Single changes to a nanobody designed against the thioesterase YigI

The target is YigI, a medium/long-chain acyl-CoA thioesterase from Planctomycetota, or possibly one domain of it. The site combines a helical surface bearing Tyr4, Gly50, Trp51 and Phe54, a loop from Val57 to Ala60, and a strand from Glu61 to Thr65. Every structure and outcome described here is computed, and none is measured.

Target sequence: MRIYDFLGIRVDSAGGRKARLRLPWRPELTQPLGYVHGGIIATLADAAAGWALFPEVERAEGCTTLQMQVNFLAPVVKTDMVAVAKIVRLGRTTALMDVEVKTGRTLCAKALVTYHIKR

Starting nanobody sequence: QVQLQESGGGLVQAGGSLRLSCAASGTISDFDVVGWYRQAPGKERELVAGILSDGVTLYADSVKSRFTISRDNAKNTVYLQMNSLKPEDTAVYYCAAFYMGSDFKIYWGQGTQVTVSS

Backbone model:
């Protein structure tokens, strides 16, 4: 089972150097205090970065995450998350994406994600 | 190893229609996205349309409402129906298939030429 299907990550849109993904809340996503686990939030941010990038790669063999930095800004409790990724810089062999993760109107995480583009 | 083969390109008058096909040697429903890109001379390759494994479709704004992407799993083929063609749609059209796991892997077709004359 691929990780996005397992977690329930869904793609709302991708194109124009942006992507919007959502992750419906489930109790299996939580840590013992009832908050969505930070690793799940990080996984959603990484997925959003990839979906923002995929329309922009030409003749690439693939892409891999090189680095991700995530700031967790508010807990997520029993609510869905939406991630919006935007390409900040698209080079020949690397790309930098900015990702905001929100629950409702609350910004719950901010990430910078760097991908390697294998040509 | 996956191979993609495009067909259905050609010369067409403005306002006309074409249907592109992308046949895969592997199981096309196993990909997270199968899509069509196009590249006009001197331009960057751009995504035109994509179809996700769950059937969700994506379109570039420039082709929205005129182009329709669809998938026939029994024939292992993805189609791009292009209606109301404009000279600006002239390009080489490429099929691409993506695995979008933690890393993503991309398979490209060889391309098919579409030329729209006025």

Residues are numbered sequentially along each chain, without an antibody numbering scheme. In the starting model, the binder's CDR3 forms backbone hydrogen bonds with the target strand, while hydrophobic side chains from the CDRs and framework gather around target Trp51 and Phe54. Each mutant carries one change to the binder and is compared with the working design, the best up to that point.

1. D32W, in CDR1, comes out behind in the prediction. Binder Asp32 only grazes target Trp51, and with tryptophan in its place the binder cannot be positioned reliably. The indole may be too bulky here, but there are no dependable contacts to confirm this.

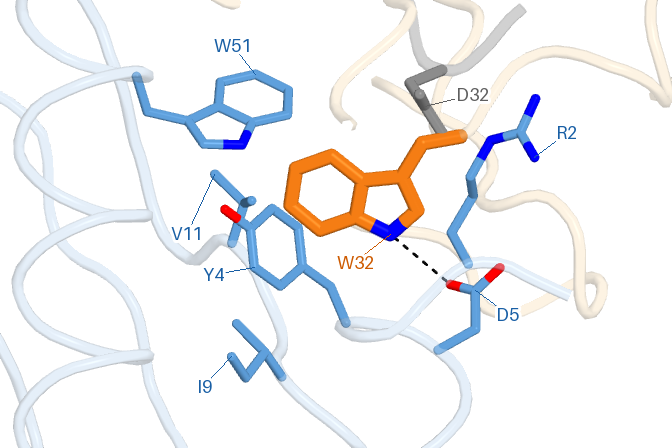
The D32W change near target Arg2, Tyr4 and Trp51, with the old side chain in gray, the new one in orange and target residues in blue. These views use one predicted model apiece and draw its polar contacts as dashes; a bond that most other predictions lack is treated as absent in the text.

2. D103F, in CDR3, scores about level with the working design. Binder Asp103 rests against target Thr64, and phenylalanine keeps that contact while reaching Gly62. However, binder Gly101 loses its backbone hydrogen bond to target Tyr4, and binder Phe104 leaves target Gly50. The gain and losses may cancel, and Asp103 stays.

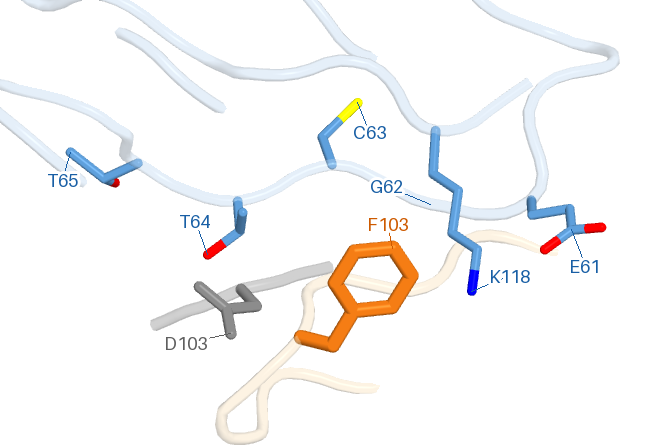
The D103F change beside target Gly62, Cys63 and Thr64.

3. With F104I, in CDR3, the modelled interface improves. Binder Phe104 touches target Gly50, Leu53, Phe54, Cys63 and Tyr115. Isoleucine gives up Leu53 and Phe54 but keeps the rest, including the backbone pairing with Cys63. Nearby, the backbone of binder Ser102 gains a hydrogen bond to target Thr64, while the Gly101 bond to target Tyr4 and the Asp103 contact with target Thr64 disappear. The more compact side chain may let the loop settle better against the strand, despite touching fewer residues. F104I enters the working design.

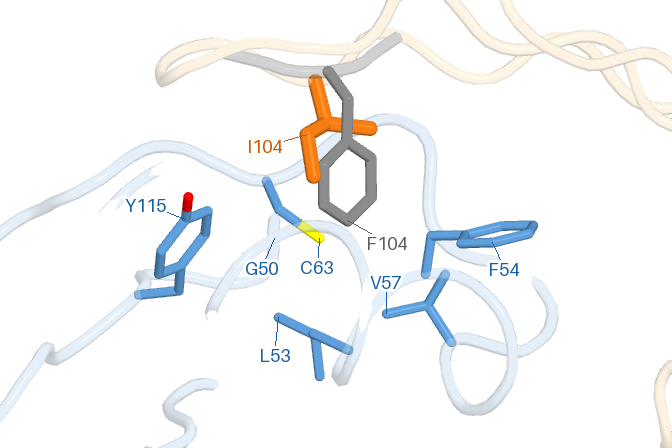
The F104I change among target Gly50, Leu53, Phe54, Cys63 and Tyr115.

4. F98P, at the base of CDR3, scores far below the working design. Binder Phe98 lies against target Phe54, whereas the proline mutant has no trustworthy placement. Proline removes an aromatic ring and a backbone hydrogen-bond donor and restricts the chain, any of which could unsettle the loop.

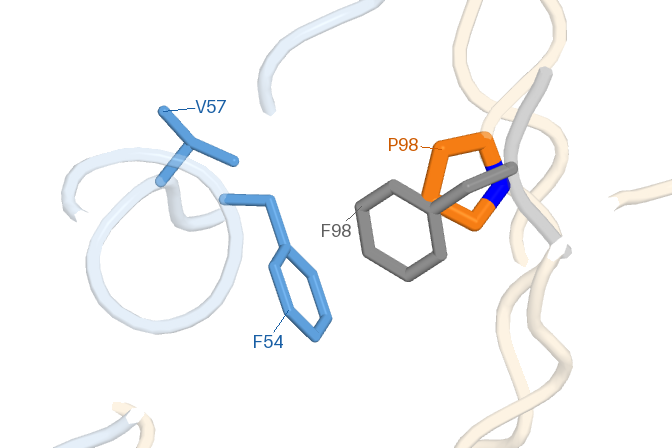
The F98P change near target Phe54 and Val57, with the mutant laid onto the earlier design's pose.

5. I104L comes out far behind in the prediction. Binder Ile104 fits against target Gly50, Cys63 and Tyr115, but with leucine the binding arrangement becomes uncertain. The two residues are isomers, so shape is the likely difference: isoleucine branches next to the backbone, which also suits an extended strand.

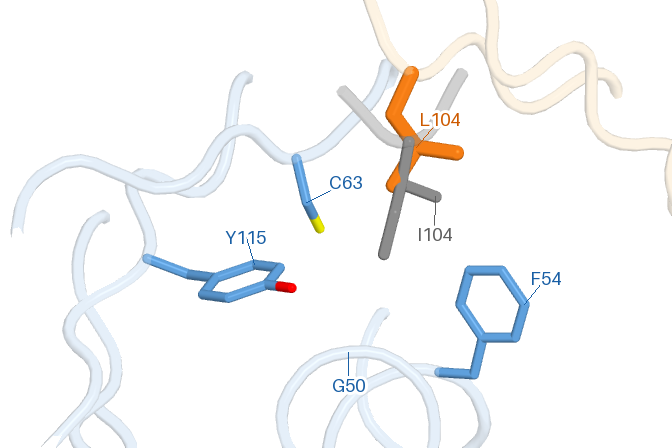
The I104L change near target Gly50, Phe54, Cys63 and Tyr115.

6. The modelled interface deteriorates with I104V. Valine retains the backbone pairing and side-chain contact with target Cys63 but no longer reaches Gly50 or Tyr115, and binder Trp108 loses touch with target Glu58. Valine branches as isoleucine does but is one carbon shorter, which suggests that length matters too. Ile104 stays.

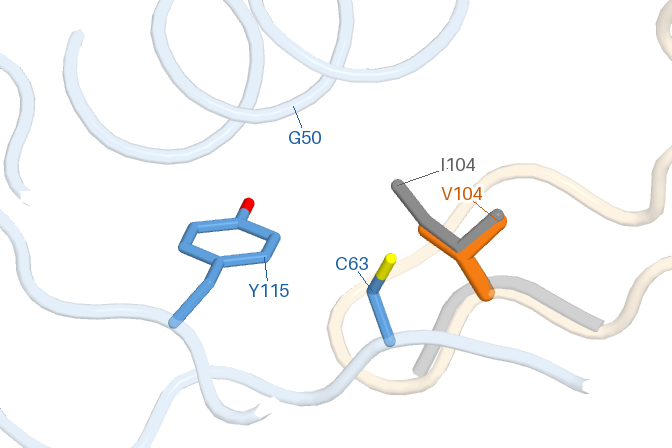
The I104V change near target Gly50, Cys63 and Tyr115.

7. S53W, in CDR2, scores above the working design. Binder Ser53 has no consistent partner, whereas tryptophan lies against target Arg2, Tyr4, Val11 and Trp51 and hydrogen-bonds to Asp5. The backbone of binder Ser29 also gains a hydrogen bond to target Arg2, and binder Met100 meets target Tyr4. An indole offers a broad nonpolar face and an NH donor, which plausibly suits this hydrophobic patch with an acidic rim. S53W is carried forward with F104I.

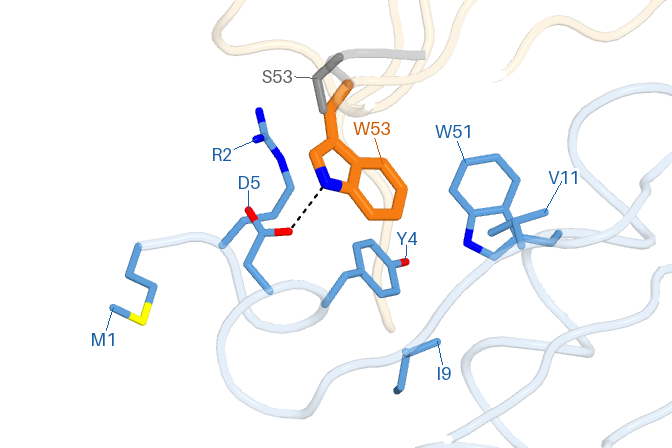
The S53W change among target Arg2, Tyr4, Asp5, Val11 and Trp51.

8. I106L, in CDR3, falls far behind in the prediction. Binder Ile106 contacts target Val57, Ala60, Glu61 and Gly62 and pairs its backbone with Glu61. Leucine loses that pairing and the Gly62 contact. Binder Trp108 also loses its hydrogen bond to target Ala60, and binder Leu47 and Leu58 leave target Phe54, although binder Trp53 gains contact with target Asp5. Isoleucine's shape probably helps hold this stretch in register with the target strand.

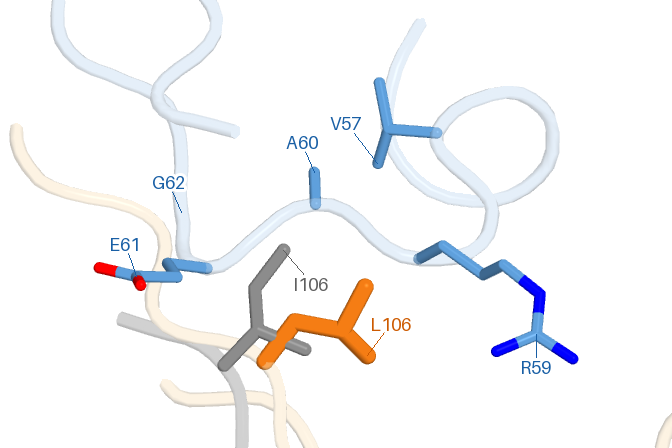
The I106L change beside target Val57, Ala60, Glu61 and Gly62.

9. With I106W the modelled interface deteriorates sharply. Tryptophan touches target Val57, Glu58, Ala60, Gly62 and Cys63 and hydrogen-bonds to the backbone of Val57 and Glu58, but the pairing with Glu61 is gone and the binder shifts. Binder Glu44 now meets target Gly16 and Arg17, while binder Val33 and Tyr37 lose their hold on target Phe54, and binder Ser29 on target Arg2. The large ring appears to make its contacts by displacing the rest of the interface.

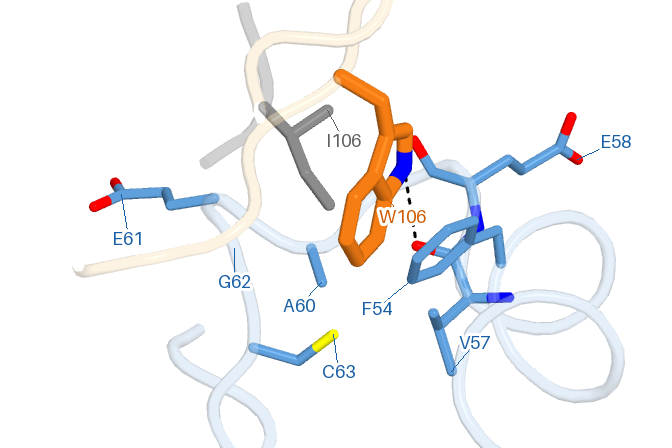
The I106W change near target Val57, Glu58, Ala60, Glu61, Gly62 and Cys63.

10. L58D, in CDR2, scores far below the working design. Binder Leu58 covers target Ser13 and Phe54, whereas aspartate merely brushes Ser13 and Ala14. The backbone pairing that the working design has between binder Ser102 and target Thr65 is also lost. A short, charged side chain is presumably a poor substitute for nonpolar cover over an aromatic ring.

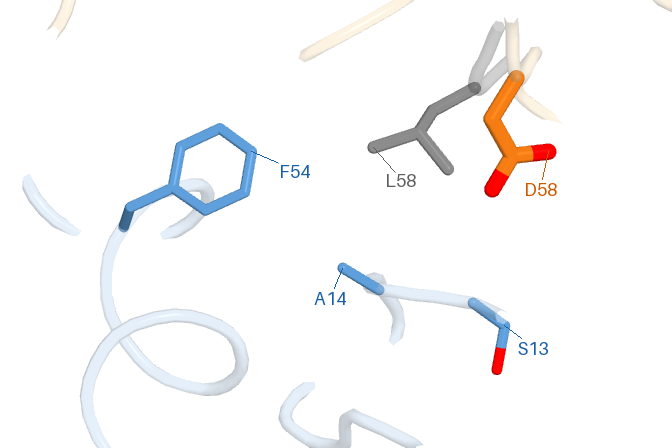
The L58D change near target Ser13, Ala14 and Phe54.

11. I104L, now made with Trp53 present, again comes out far behind in the prediction. Leucine keeps its contact and backbone pairing with target Cys63 but misses Gly50 and Tyr115, as valine does. Binder Met100 leaves target Tyr4, and binder Ser102 unpairs from target Thr65. This supports the inference that the pocket selects for shape as well as hydrophobicity.

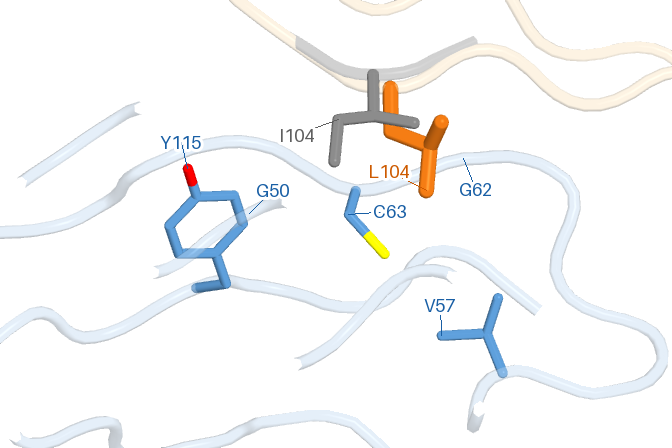
The I104L change near target Gly50, Gly62, Cys63 and Tyr115.

12. The modelled interface deteriorates greatly with M100S, in CDR3. Binder Met100 nestles among target Tyr4, Trp51 and Phe54. The serine mutant adopts a different pose, in which this residue only skims target Met1. Methionine's long, flexible side chain probably anchors the loop in an aromatic cluster that a small polar residue cannot fill.

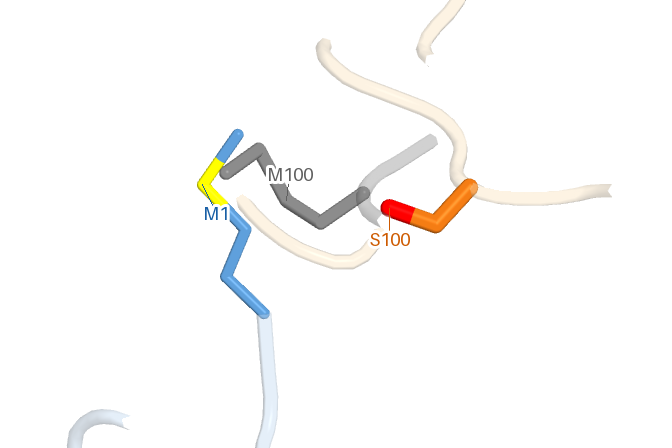
The M100S change near target Met1, with the old binder laid onto the new pose.

13. F31W, in CDR1, scores far below the working design. Binder Phe31 has only marginal contact with target Arg2, and Trp31 forms a backbone hydrogen bond to it. Farther away, binder Ser102 loses its pairing with target Thr65, and binder Trp108 its contact with target Glu58. The local contacts do not explain so large a drop.

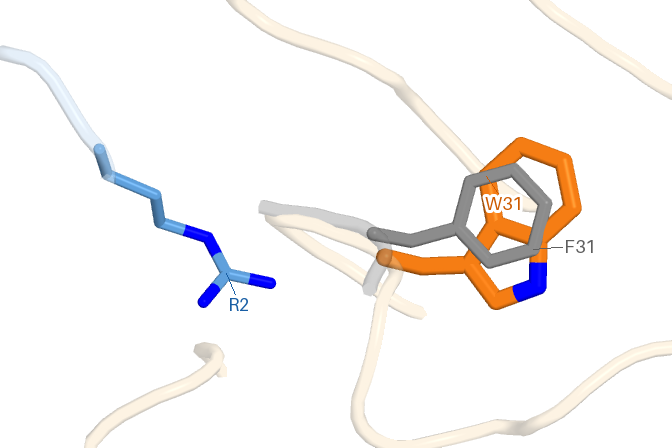
The F31W change beside target Arg2.

14. D32L comes out far behind in the prediction. In the current working design, binder Asp32 forms a salt bridge with target Arg2. Leucine cannot do so, and the mutant cannot be placed with confidence. Together with D32W, this suggests that a small acidic residue suits the position better than a hydrophobic one, although the bridge is not evident in the starting design and may be only part of the reason.

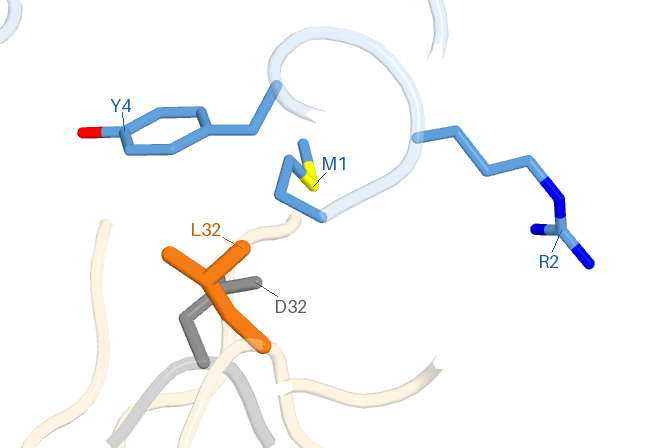
The D32L change near target Met1, Arg2 and Tyr4.

15. With V33Y, in CDR1, the modelled interface deteriorates markedly. Binder Val33 touches both target Trp51 and Phe54, while tyrosine keeps only Trp51. Binder Ile104 picks up target Phe54, and binder Glu44 moves away from the like charge of target Glu58, but binder Ser29 and Asp30 lose their backbone hydrogen bonds to target Arg2. The ring is probably too large for this space and pushes CDR1 out of place.

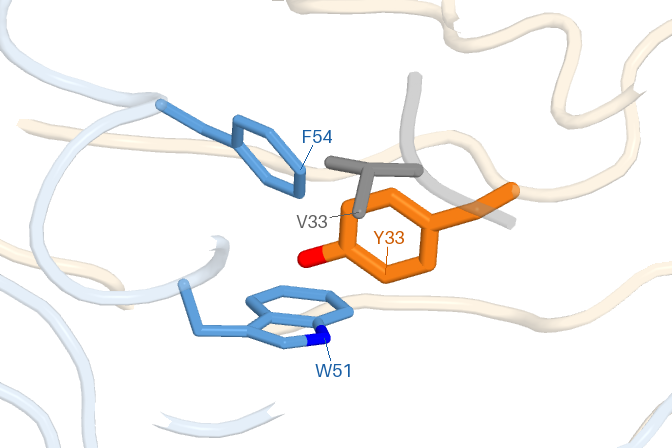
The V33Y change beside target Trp51 and Phe54.

16. D103N, in CDR3, comes out ahead in the prediction. Binder Asp103 by now makes only glancing contact with target Cys63 and Thr64, whereas asparagine hydrogen-bonds to Thr64. Binder Asp32 also gains contact with target Tyr4. The neutral amide can both donate and accept hydrogen bonds, which may suit the strand better than either a carboxylate or the phenyl ring of D103F. D103N is kept.

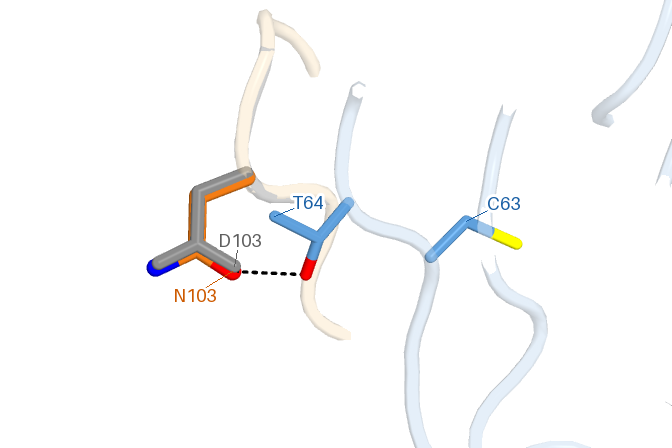
The D103N change beside target Cys63 and Thr64.

The best design overall combines S53W, D103N and F104I. It scores far above the starting nanobody, and its interface is predicted with confidence.

Final nanobody sequence: QVQLQESGGGLVQAGGSLRLSCAASGTISDFDVVGWYRQAPGKERELVAGILWDGVTLYADSVKSRFTISRDNAKNTVYLQMNSLKPEDTAVYYCAAFYMGSNIKIYWGQGTQVTVSS

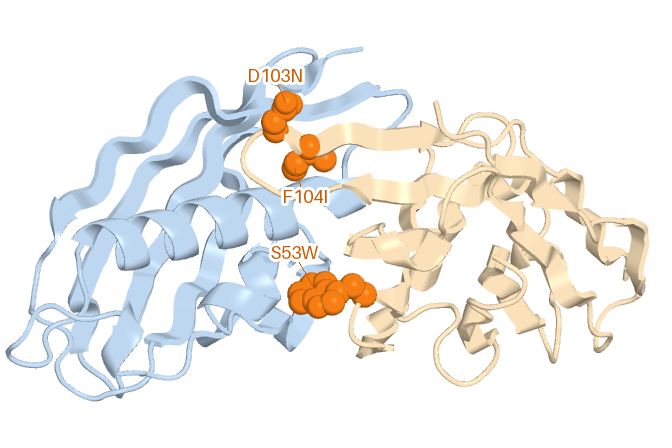
The whole final complex, with the target in pale blue, the binder in pale orange and the side chains that differ from the start as orange spheres.

For this target, the predictions favor a CDR3 that pairs with the strand through its backbone, with binder Ser102, Ile104 and Ile106 facing target Thr65, Cys63 and Glu61. Isoleucine is the best side chain tried at both 104 and 106, and a neutral amide at 103 suits target Thr64. Around target Trp51 and Phe54, they favor close-fitting hydrophobic cover from binder Val33, Leu58, Phe98 and Met100. Near target Arg2, Tyr4 and Asp5, they favor tryptophan at binder position 53 and aspartate at 32.

The changes to avoid in the binder, by the same predictions, are leucine or valine at 104, leucine or tryptophan at 106, proline at 98, small polar or charged residues at 58 and 100, hydrophobic replacements at 32, and added bulk at 31 or 33. Even a modest substitution is predicted to be costly when it disturbs the strand pairing or the cover over the target's aromatic rings.